# Mutational analysis of an antibody Fv designed against a Mov34/MPN/PAD-1 family protein

Target, a Mov34/MPN/PAD-1 family protein from Gammaproteobacteria (residues without a prefix): IGKHILLTMNRIWISEELVDTIITEIVSYAPLETGGAFFGYQAENNDIVITHLISSGPKAKHKKFSFEPDQEYQLSQMEIIYYENEGRLSYLGDWHSHPVSSP

Starting Fv (heavy chain H: and light chain L:, each numbered sequentially): VH: EVQLVESGGGLVQPGGSLRLSCAASEFTISSYSMSWVRQAPGKGLEWVSVILTAGSTYYADSVKGRFTISRDSSKNTLYLQMNSLRAEDTAVYYCARLKFPPYFEYWGQGTLVTVSS VL: DIQMTQPPSPLFASVGDRVTITCRASQSINNNLAWYQQKPGKAPKLLIYKASTLQSGVPSRFSGSGSETEFTLTISSLQPDDFATYYCQQYYGLPTTFGQGTKVEIK

Modelled complex:
Amino acid sequence: IGKHILLTMNRIWISEELVDTIITEIVSYAPLETGGAFFGYQAENNDIVITHLISSGPKAKHKKFSFEPDQEYQLSQMEIIYYENEGRLSYLGDWHSHPVSSP
Amino acid sequence: EVQLVESGGGLVQPGGSLRLSCAASEFTISSYSMSWVRQAPGKGLEWVSVILTAGSTYYADSVKGRFTISRDSSKNTLYLQMNSLRAEDTAVYYCARLKFPPYFEYWGQGTLVTVSS
Amino acid sequence: DIQMTQPPSPLFASVGDRVTITCRASQSINNNLAWYQQKPGKAPKLLIYKASTLQSGVPSRFSGSGSETEFTLTISSLQPDDFATYYCQQYYGLPTTFGQGTKVEIK
């Protein structure tokens, strides 16, 4: 695992590479919303370690004030990561961007 | 209502082969991960195999290389091809629909496989 | 493999009793635990998932509690329909595994 950036809340670990991926995604879609899912594990000390990002998917709907992920794609990716890692990794949560304030 | 109906069980000699079928109704089989779970007579439950929504397959170590899970979306049917059967494969075989993470939401009534000389 | 241990069968009870069935995991499984009911000659039926969430259509007399390694299924007032074998399942890791079952029999 590469470098990790400790987020100051909730003791969450995520690599610089994954953060850069999120930022790149946000910039490429602005002013439209985008998002994804976090996958990883809870360490023995209760820290959360994010190891994978699951993209919004090819059928996601990106709009100025809303975002609708490709749920079928995301479920499929979650299943693959889970089984390929012998169940050691799990869904941790979602993220999405708000590049423009909502009316 | 969701229904799963297994068929194809029977008596087979050690080393033999058998193909189980599980017909699904009230849902599209390829939209869900599907699994086989078995229960030896008088014993508990043992997971056997899964086919994911995307089609990837995974197996318990006890059946790897001998069993193959598959599905046919046009017939809305799940299959388990069982080769090189052993006495310890004797069980009622259930097909089941999974959620993620994988608990077994709906079960069929099962089909008995007996492996005996 | 994660081993799931249930108390020895049978557990004898009368209609109206509060019945508690325990399940222990060999390591922490967070709340990734399900409970199933199985009657003789029938398929298992999902009762509870995520340790405490009741499956749709399951009577409210069933409840689940616990986390990490210790889990309980409780039947608040046993009904005639509840005499069955109960299995716990962990779905935290692969392979997913089941307890040996706890049979609830009439006293």

All structures were computed rather than measured, as was each verdict on whether binding rose, fell or held.

## Round 1

H:Y58R and L:L94F replaced a tyrosine lying against target Tyr83 and Glu84 and a leucine contacting Tyr82, Tyr83 and Glu86. The pair was predicted to be damaging. H:Arg58 reached only Tyr83, and H:Leu52 lost Ile80. L:Phe94 kept the leucine's main-chain hydrogen bond with Glu86 but lost Tyr82, suggesting that a flat ring fitted less well than a branched side chain.

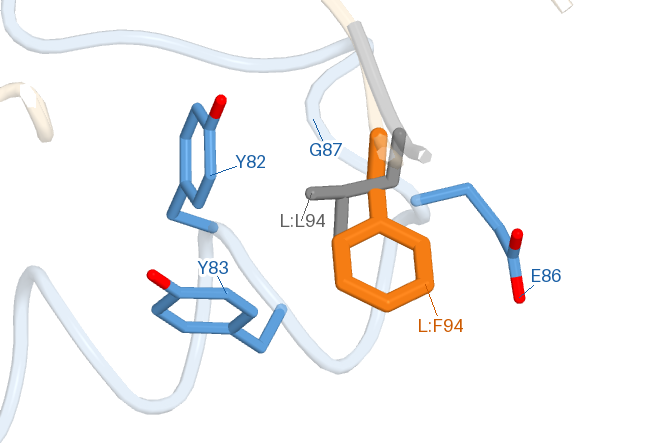
L:L94F beside Tyr82, Tyr83 and Glu86, with the old side chain gray, the new one orange and target residues blue. Only one of the repeated predictions is pictured each time, with dashes for its possible hydrogen bonds; the text goes by what most predictions agree on, which may be fewer bonds.

## Round 2

H:L52R changed a leucine resting on Glu79, Ile80 and Tyr83, and L:L94P the leucine bonded to Glu86. The predicted effect was severely harmful. The complex could not be modelled reliably, so no contacts explained this, although proline lacks the amide hydrogen that the Glu86 bond may require.

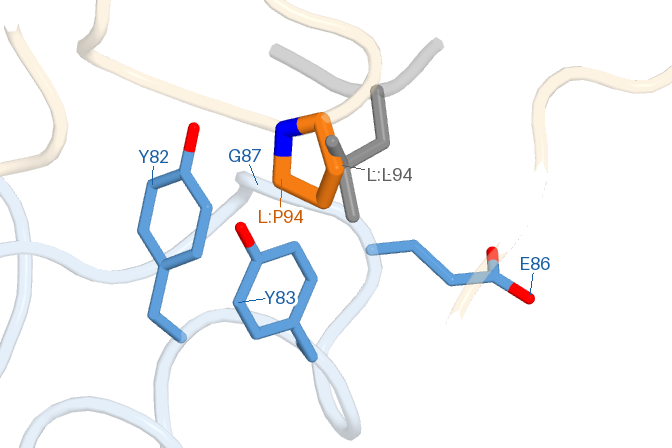
L:L94P with target Tyr82, Tyr83 and Glu86.

## Round 3

L:Y92F, at a tyrosine grazing Tyr82 and Gly87, accompanied L:L94D, at the leucine against Tyr82, Tyr83 and Glu86. Together they were predicted to be harmful. L:Phe92 remained peripheral, while L:Asp94 lost Tyr82 and placed a probably unfavorable negative charge beside Glu86.

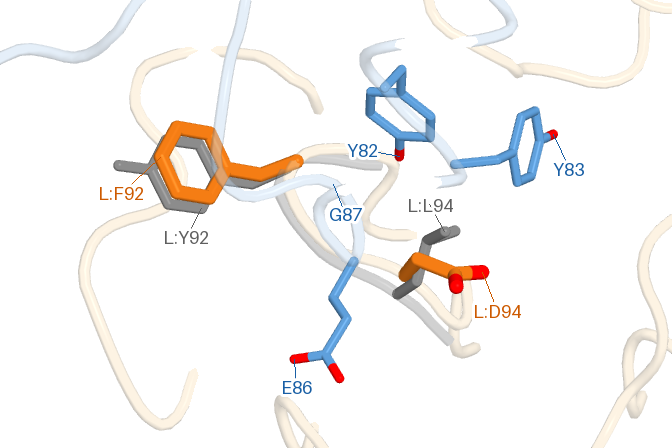
L:L94D and L:Y92F with target Tyr82, Tyr83, Glu86 and Gly87.

## Round 4

H:S33A replaced a serine hydrogen-bonded to Glu79, and L:G93Y a glycine skirting Tyr82, Glu86 and Gly87. Predicted to be advantageous, this became the best design so far. H:Ala33 gave up the bond, but H:Thr53 now packed against Glu79 and L:Tyr93 against Gly87 and Arg88. The added packing may have outweighed the loss.

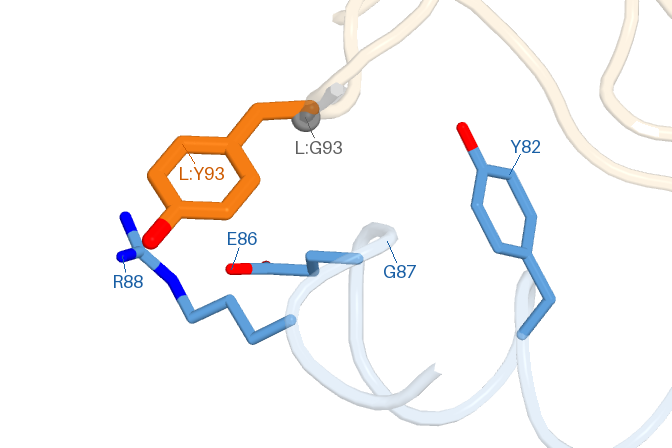
L:G93Y with target Tyr82, Glu86, Gly87 and Arg88.

## Round 5

L:Y92H and L:L94N altered the tyrosine bordering Tyr82 and Gly87 and the leucine contacting Tyr82, Tyr83 and Glu86. Relative to the round 4 design, they were predicted to be damaging. L:Asn94 lost Tyr82, and L:Tyr93 lost Gly87. Since asparagine is neutral, the difficulty at L:94 may have been lost hydrophobic contact more than charge.

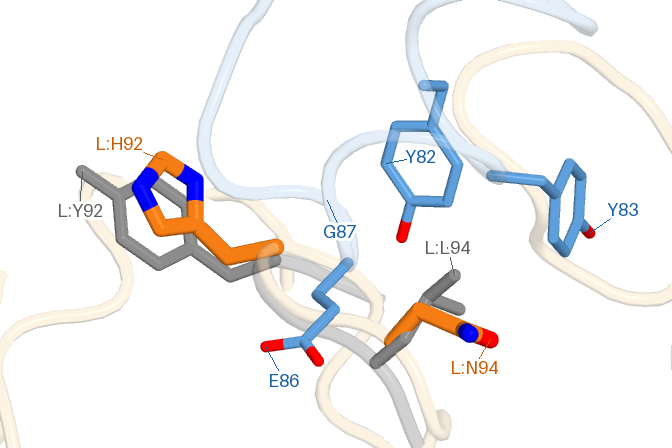
L:L94N and L:Y92H with target Tyr82, Tyr83, Glu86 and Gly87.

## Round 6

H:A33P, at an alanine just reaching Glu79, was combined with L:L94F, at the leucine beside Tyr82, Tyr83 and Glu86. A strongly damaging effect was predicted. No dependable binding geometry emerged, leaving the cause unresolved; proline may have strained the first heavy-chain loop.

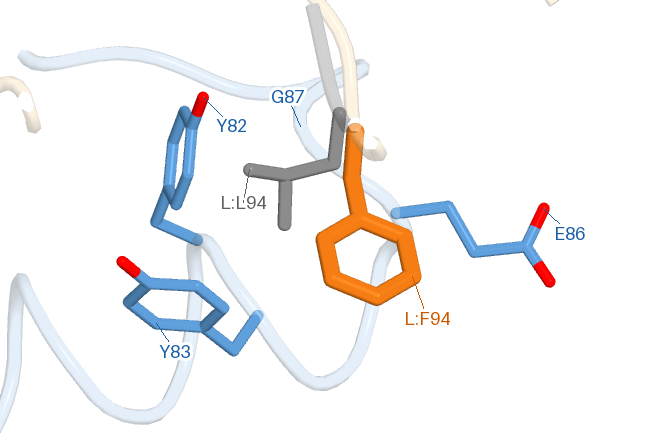
L:L94F with target Tyr82, Tyr83 and Glu86.

## Round 7

H:S56N replaced a serine that brushed Ile80, and H:Y58H a tyrosine that contacted Tyr83 and Glu84 and by now hydrogen-bonded to the latter. The mutations were predicted to be helpful and were carried forward. H:Asn56 settled against Ile80, while H:His58 retained only Tyr83. Reaching Ile80 may therefore have mattered more than holding Glu84.

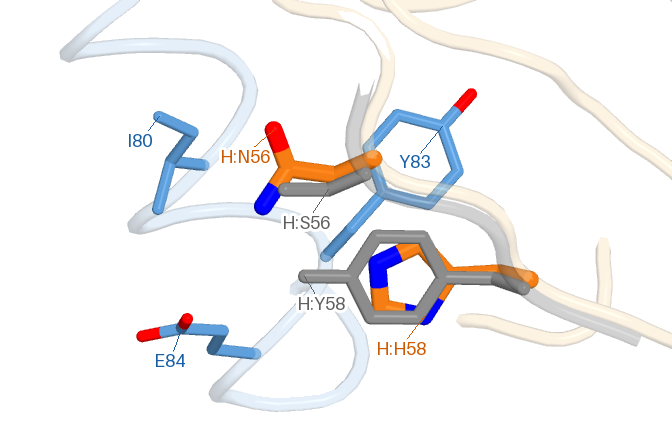
H:Y58H and H:S56N with target Ile80, Tyr83 and Glu84.

## Round 8

H:L52S, H:N56V and H:H58M changed residues that together covered Glu79, Ile80 and Tyr83, while L:Y93E changed the ring against Gly87 and Arg88. The set was predicted to be very harmful. H:Ser52 and H:Val56 met only Tyr83, H:Met58 moved to Glu86, and L:Glu93 made little contact. H:Phe100 also lost Phe39 and Leu75, and L:Tyr91 its backbone bond to Tyr82, suggesting that the whole Fv had shifted.

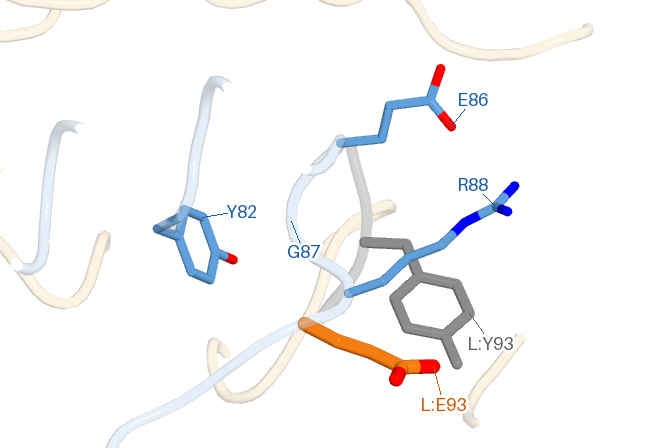
L:Y93E with target Tyr82, Glu86, Gly87 and Arg88.

## Round 9

H:T53S altered a threonine that packed against and hydrogen-bonded to Glu79, and L:Y92L the tyrosine near Tyr82 and Gly87. This was predicted to be highly damaging. H:Ser53 preserved the hydrogen bonding but not the packing, and L:Tyr93 left Gly87 and Arg88. A new backbone bond from L:Leu92 to Tyr82 and contact between H:Ala54 and Ile80 apparently did not compensate.

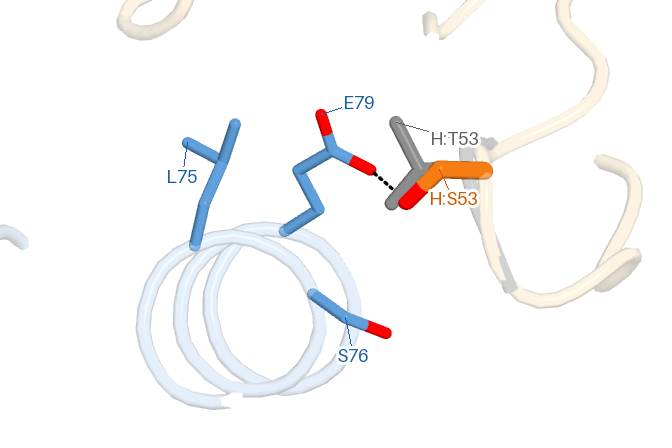
H:T53S with target Leu75, Ser76 and Glu79.

## Round 10

H:T53G replaced the threonine bonded to Glu79, and L:Y93R the tyrosine on Gly87 and Arg88. The prediction was that they were harmful. H:Gly53 scarcely reached Glu79, and H:Asn56 lost Ile80. L:Arg93 still contacted Arg88, but the neighboring positive charges probably repelled each other.

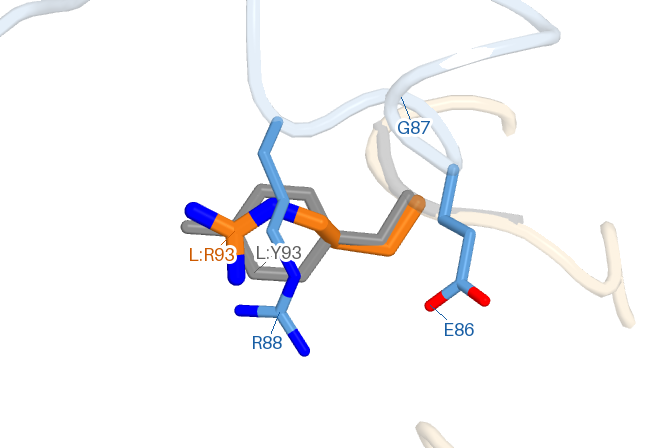
L:Y93R with target Glu86, Gly87 and Arg88.

## Round 11

H:V50A and H:H58L each changed a residue resting against Tyr83. They were predicted to be severely damaging. The Fv could not be placed with confidence, so a loss of close packing around Tyr83 remained only a plausible explanation.

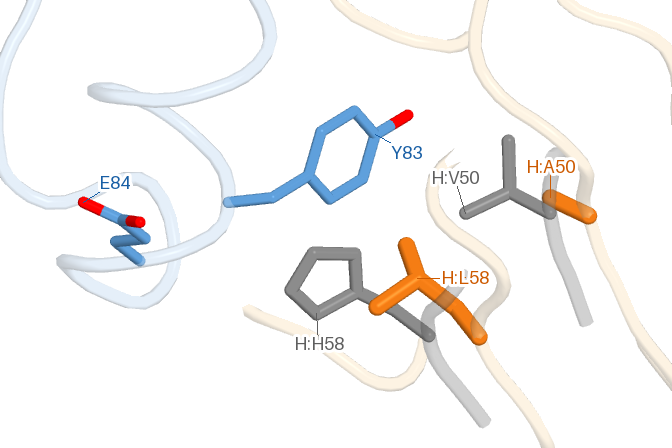
H:H58L and H:V50A with target Tyr83 and Glu84.

## Round 12

H:L98T, L:Y92G, L:Y93G and L:T96L were introduced together. H:Leu98 had grazed Tyr83, L:Tyr92 had bordered Tyr82 and Gly87, L:Tyr93 had lain on Gly87 and Arg88, and L:Thr96 had made no stable contact. The combination was predicted to be advantageous and replaced the round 7 design as the best design so far. The glycines and L:Leu96 touched the target only lightly around Tyr82, and H:Thr98 had no lasting contact. These contacts did not explain the gain; the third light-chain loop may have fitted more easily without its bulky rings.

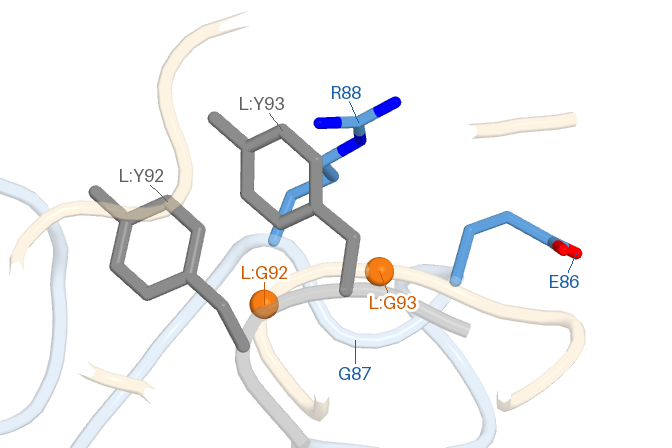
L:Y93G and L:Y92G with target Glu86, Gly87 and Arg88.

## Round 13

H:L52V, H:F100L, L:G92A and L:L94S were combined. H:Leu52 had covered Glu79, Ile80 and Tyr83, and H:Phe100 had lain among Phe39, Leu75, Met78, Glu79 and Tyr82. L:Gly92 had been peripheral, and L:Leu94 had contacted Tyr82, Tyr83 and Glu86. The result was predicted to be strongly harmful. H:Val52 and H:Asn56 lost Ile80, H:Leu100 lost Phe39, and L:Ser94 lost the tyrosines, while L:Ala92 stayed peripheral. The smaller side chains probably left hydrophobic surface uncovered.

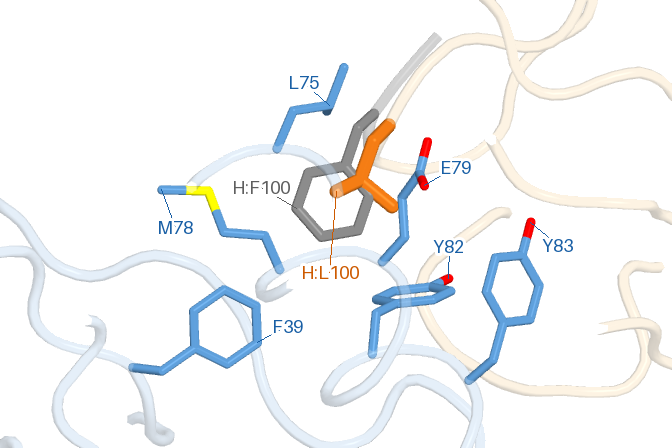
H:F100L with target Phe39, Leu75, Met78, Glu79 and Tyr82.

## Round 14

H:A33P, H:N56D and H:P102M changed residues that respectively grazed Glu79, contacted Ile80, and lay against Tyr82 and Tyr83; L:S28I changed one without steady contact. Modelling predicted the set to be very damaging. H:Pro33 packed against Glu79, H:Met102 kept the tyrosines and L:Ile28 reached Glu44, but H:Asp56 largely withdrew from Ile80. Altered loop geometry, or negative charge near an acidic surface, may have outweighed the added contacts.

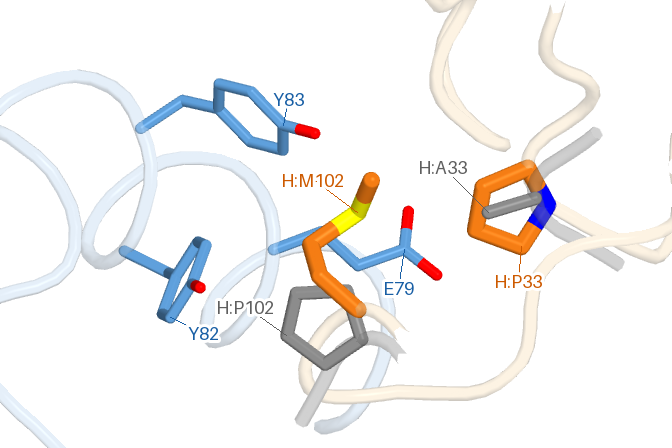
H:P102M and H:A33P with target Glu79, Tyr82 and Tyr83.

## Round 15

H:V50I enlarged a valine against Tyr83, and H:A54S an alanine at the edge of Ser76, Glu79 and Ile80. The pair was predicted to be highly harmful. H:Ile50 still met Tyr83, but H:Pro102 no longer did, and H:Asn56 lost Ile80; H:Ser54 remained marginal. This region seemed to have little room for extra bulk.

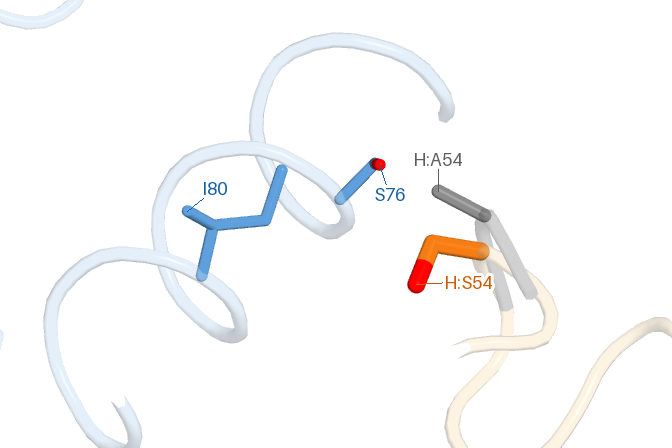
H:A54S with target Ser76 and Ile80.

## Round 16

L:Y91H replaced a tyrosine with a backbone bond to Tyr82, and L:L94F the leucine against Tyr82, Tyr83 and Glu86. A damaging effect was predicted. Backbone hydrogen bonding survived at each position, but L:Phe94 again lost Tyr82, consistent with a preference for leucine's shape.

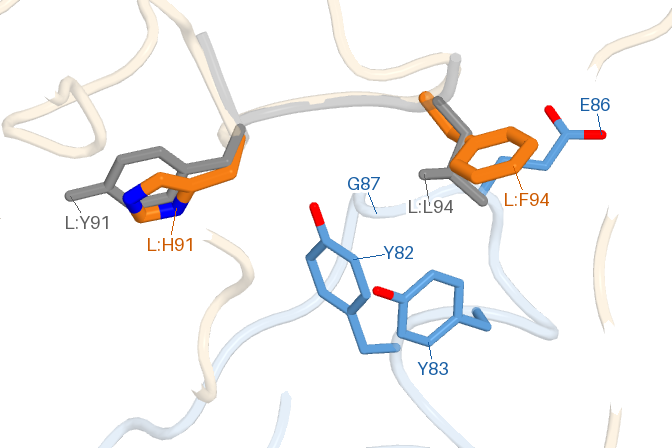
L:L94F and L:Y91H with target Tyr82, Tyr83 and Glu86.

## Round 17

H:N56S, H:H58Y, L:G92Y and L:L96T restored starting residues. H:Asn56 had contacted Ile80 and H:His58 Tyr83, while both light-chain residues had brushed Tyr82. The reversions were predicted to be severely harmful. H:Tyr58 regained Glu84 and L:Tyr92 stayed peripheral, but H:Ser56 and L:Thr96 had no stable contact. This supported the joint value of the replaced residues without singling one out.

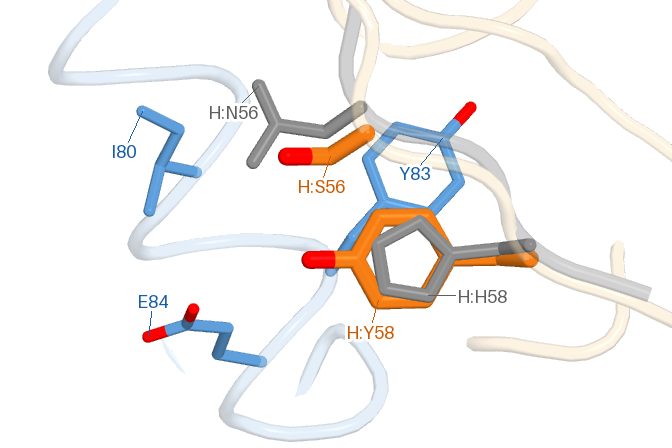
H:H58Y and H:N56S with target Ile80, Tyr83 and Glu84.

## Round 18

H:T53S changed the threonine on Glu79, and L:L96S the leucine just reaching Tyr82. These were predicted to be damaging. H:Ser53 again hydrogen-bonded to Glu79 without packing against it, and L:Ser96 lost touch with the target. Threonine's methyl group and leucine's bulk may both have contributed.

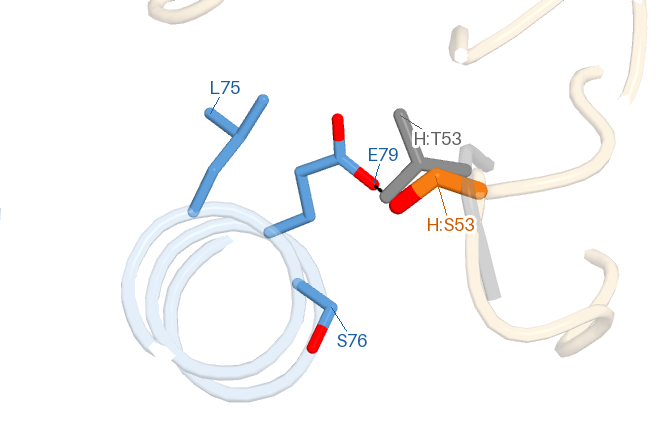
H:T53S with target Leu75, Ser76 and Glu79.

## Final design and target preferences

The round 12 design was the best overall. Its net mutations, H:S33A, H:S56N, H:Y58H, H:L98T, L:Y92G and L:T96L, were together predicted to be strongly advantageous over the start, and its interface was modelled with confidence.

Final Fv: VH: EVQLVESGGGLVQPGGSLRLSCAASEFTISSYAMSWVRQAPGKGLEWVSVILTAGNTHYADSVKGRFTISRDSSKNTLYLQMNSLRAEDTAVYYCARTKFPPYFEYWGQGTLVTVSS VL: DIQMTQPPSPLFASVGDRVTITCRASQSINNNLAWYQQKPGKAPKLLIYKASTLQSGVPSRFSGSGSETEFTLTISSLQPDDFATYYCQQYGGLPLTFGQGTKVEIK

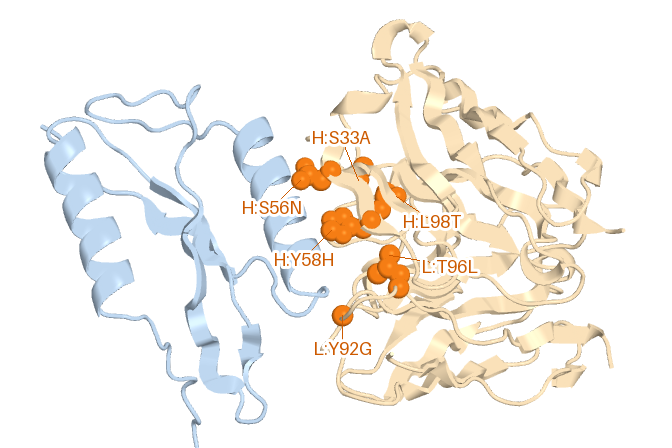
The final complex, with the target pale blue, the binder pale orange and side chains differing from the start as orange spheres.

The predictions favored close, largely hydrophobic packing along the target's helical surface from Leu75 to Tyr83, although no mutation was tested alone and each positional preference was therefore inferred. An aromatic ring at H:100 reached Phe39 as well as Leu75, Met78, Glu79 and Tyr82. Nonpolar H:Val50, H:Leu52, H:Pro102 and L:Leu94 surrounded Tyr83 together with H:His58, and the proline and L:Leu94 also covered Tyr82. Threonine at H:53 offered Glu79 both hydrogen bonding and packing, and neutral asparagine at H:56 reached Ile80. Backbone bonds from L:Tyr91 to Tyr82 and from L:Leu94 to Glu86 held the light-chain loop, whose best version had glycines at L:92 and L:93 and leucine at L:96.

The predictions argued against replacing L:Leu94, shrinking H:Leu52, H:Thr53 or H:Phe100, resizing H:Val50, introducing proline at H:33, and placing like charges beside Glu86 or Arg88. They favored preserving the fit around Glu79, Ile80, Tyr82 and Tyr83 over adding contacts at the rim.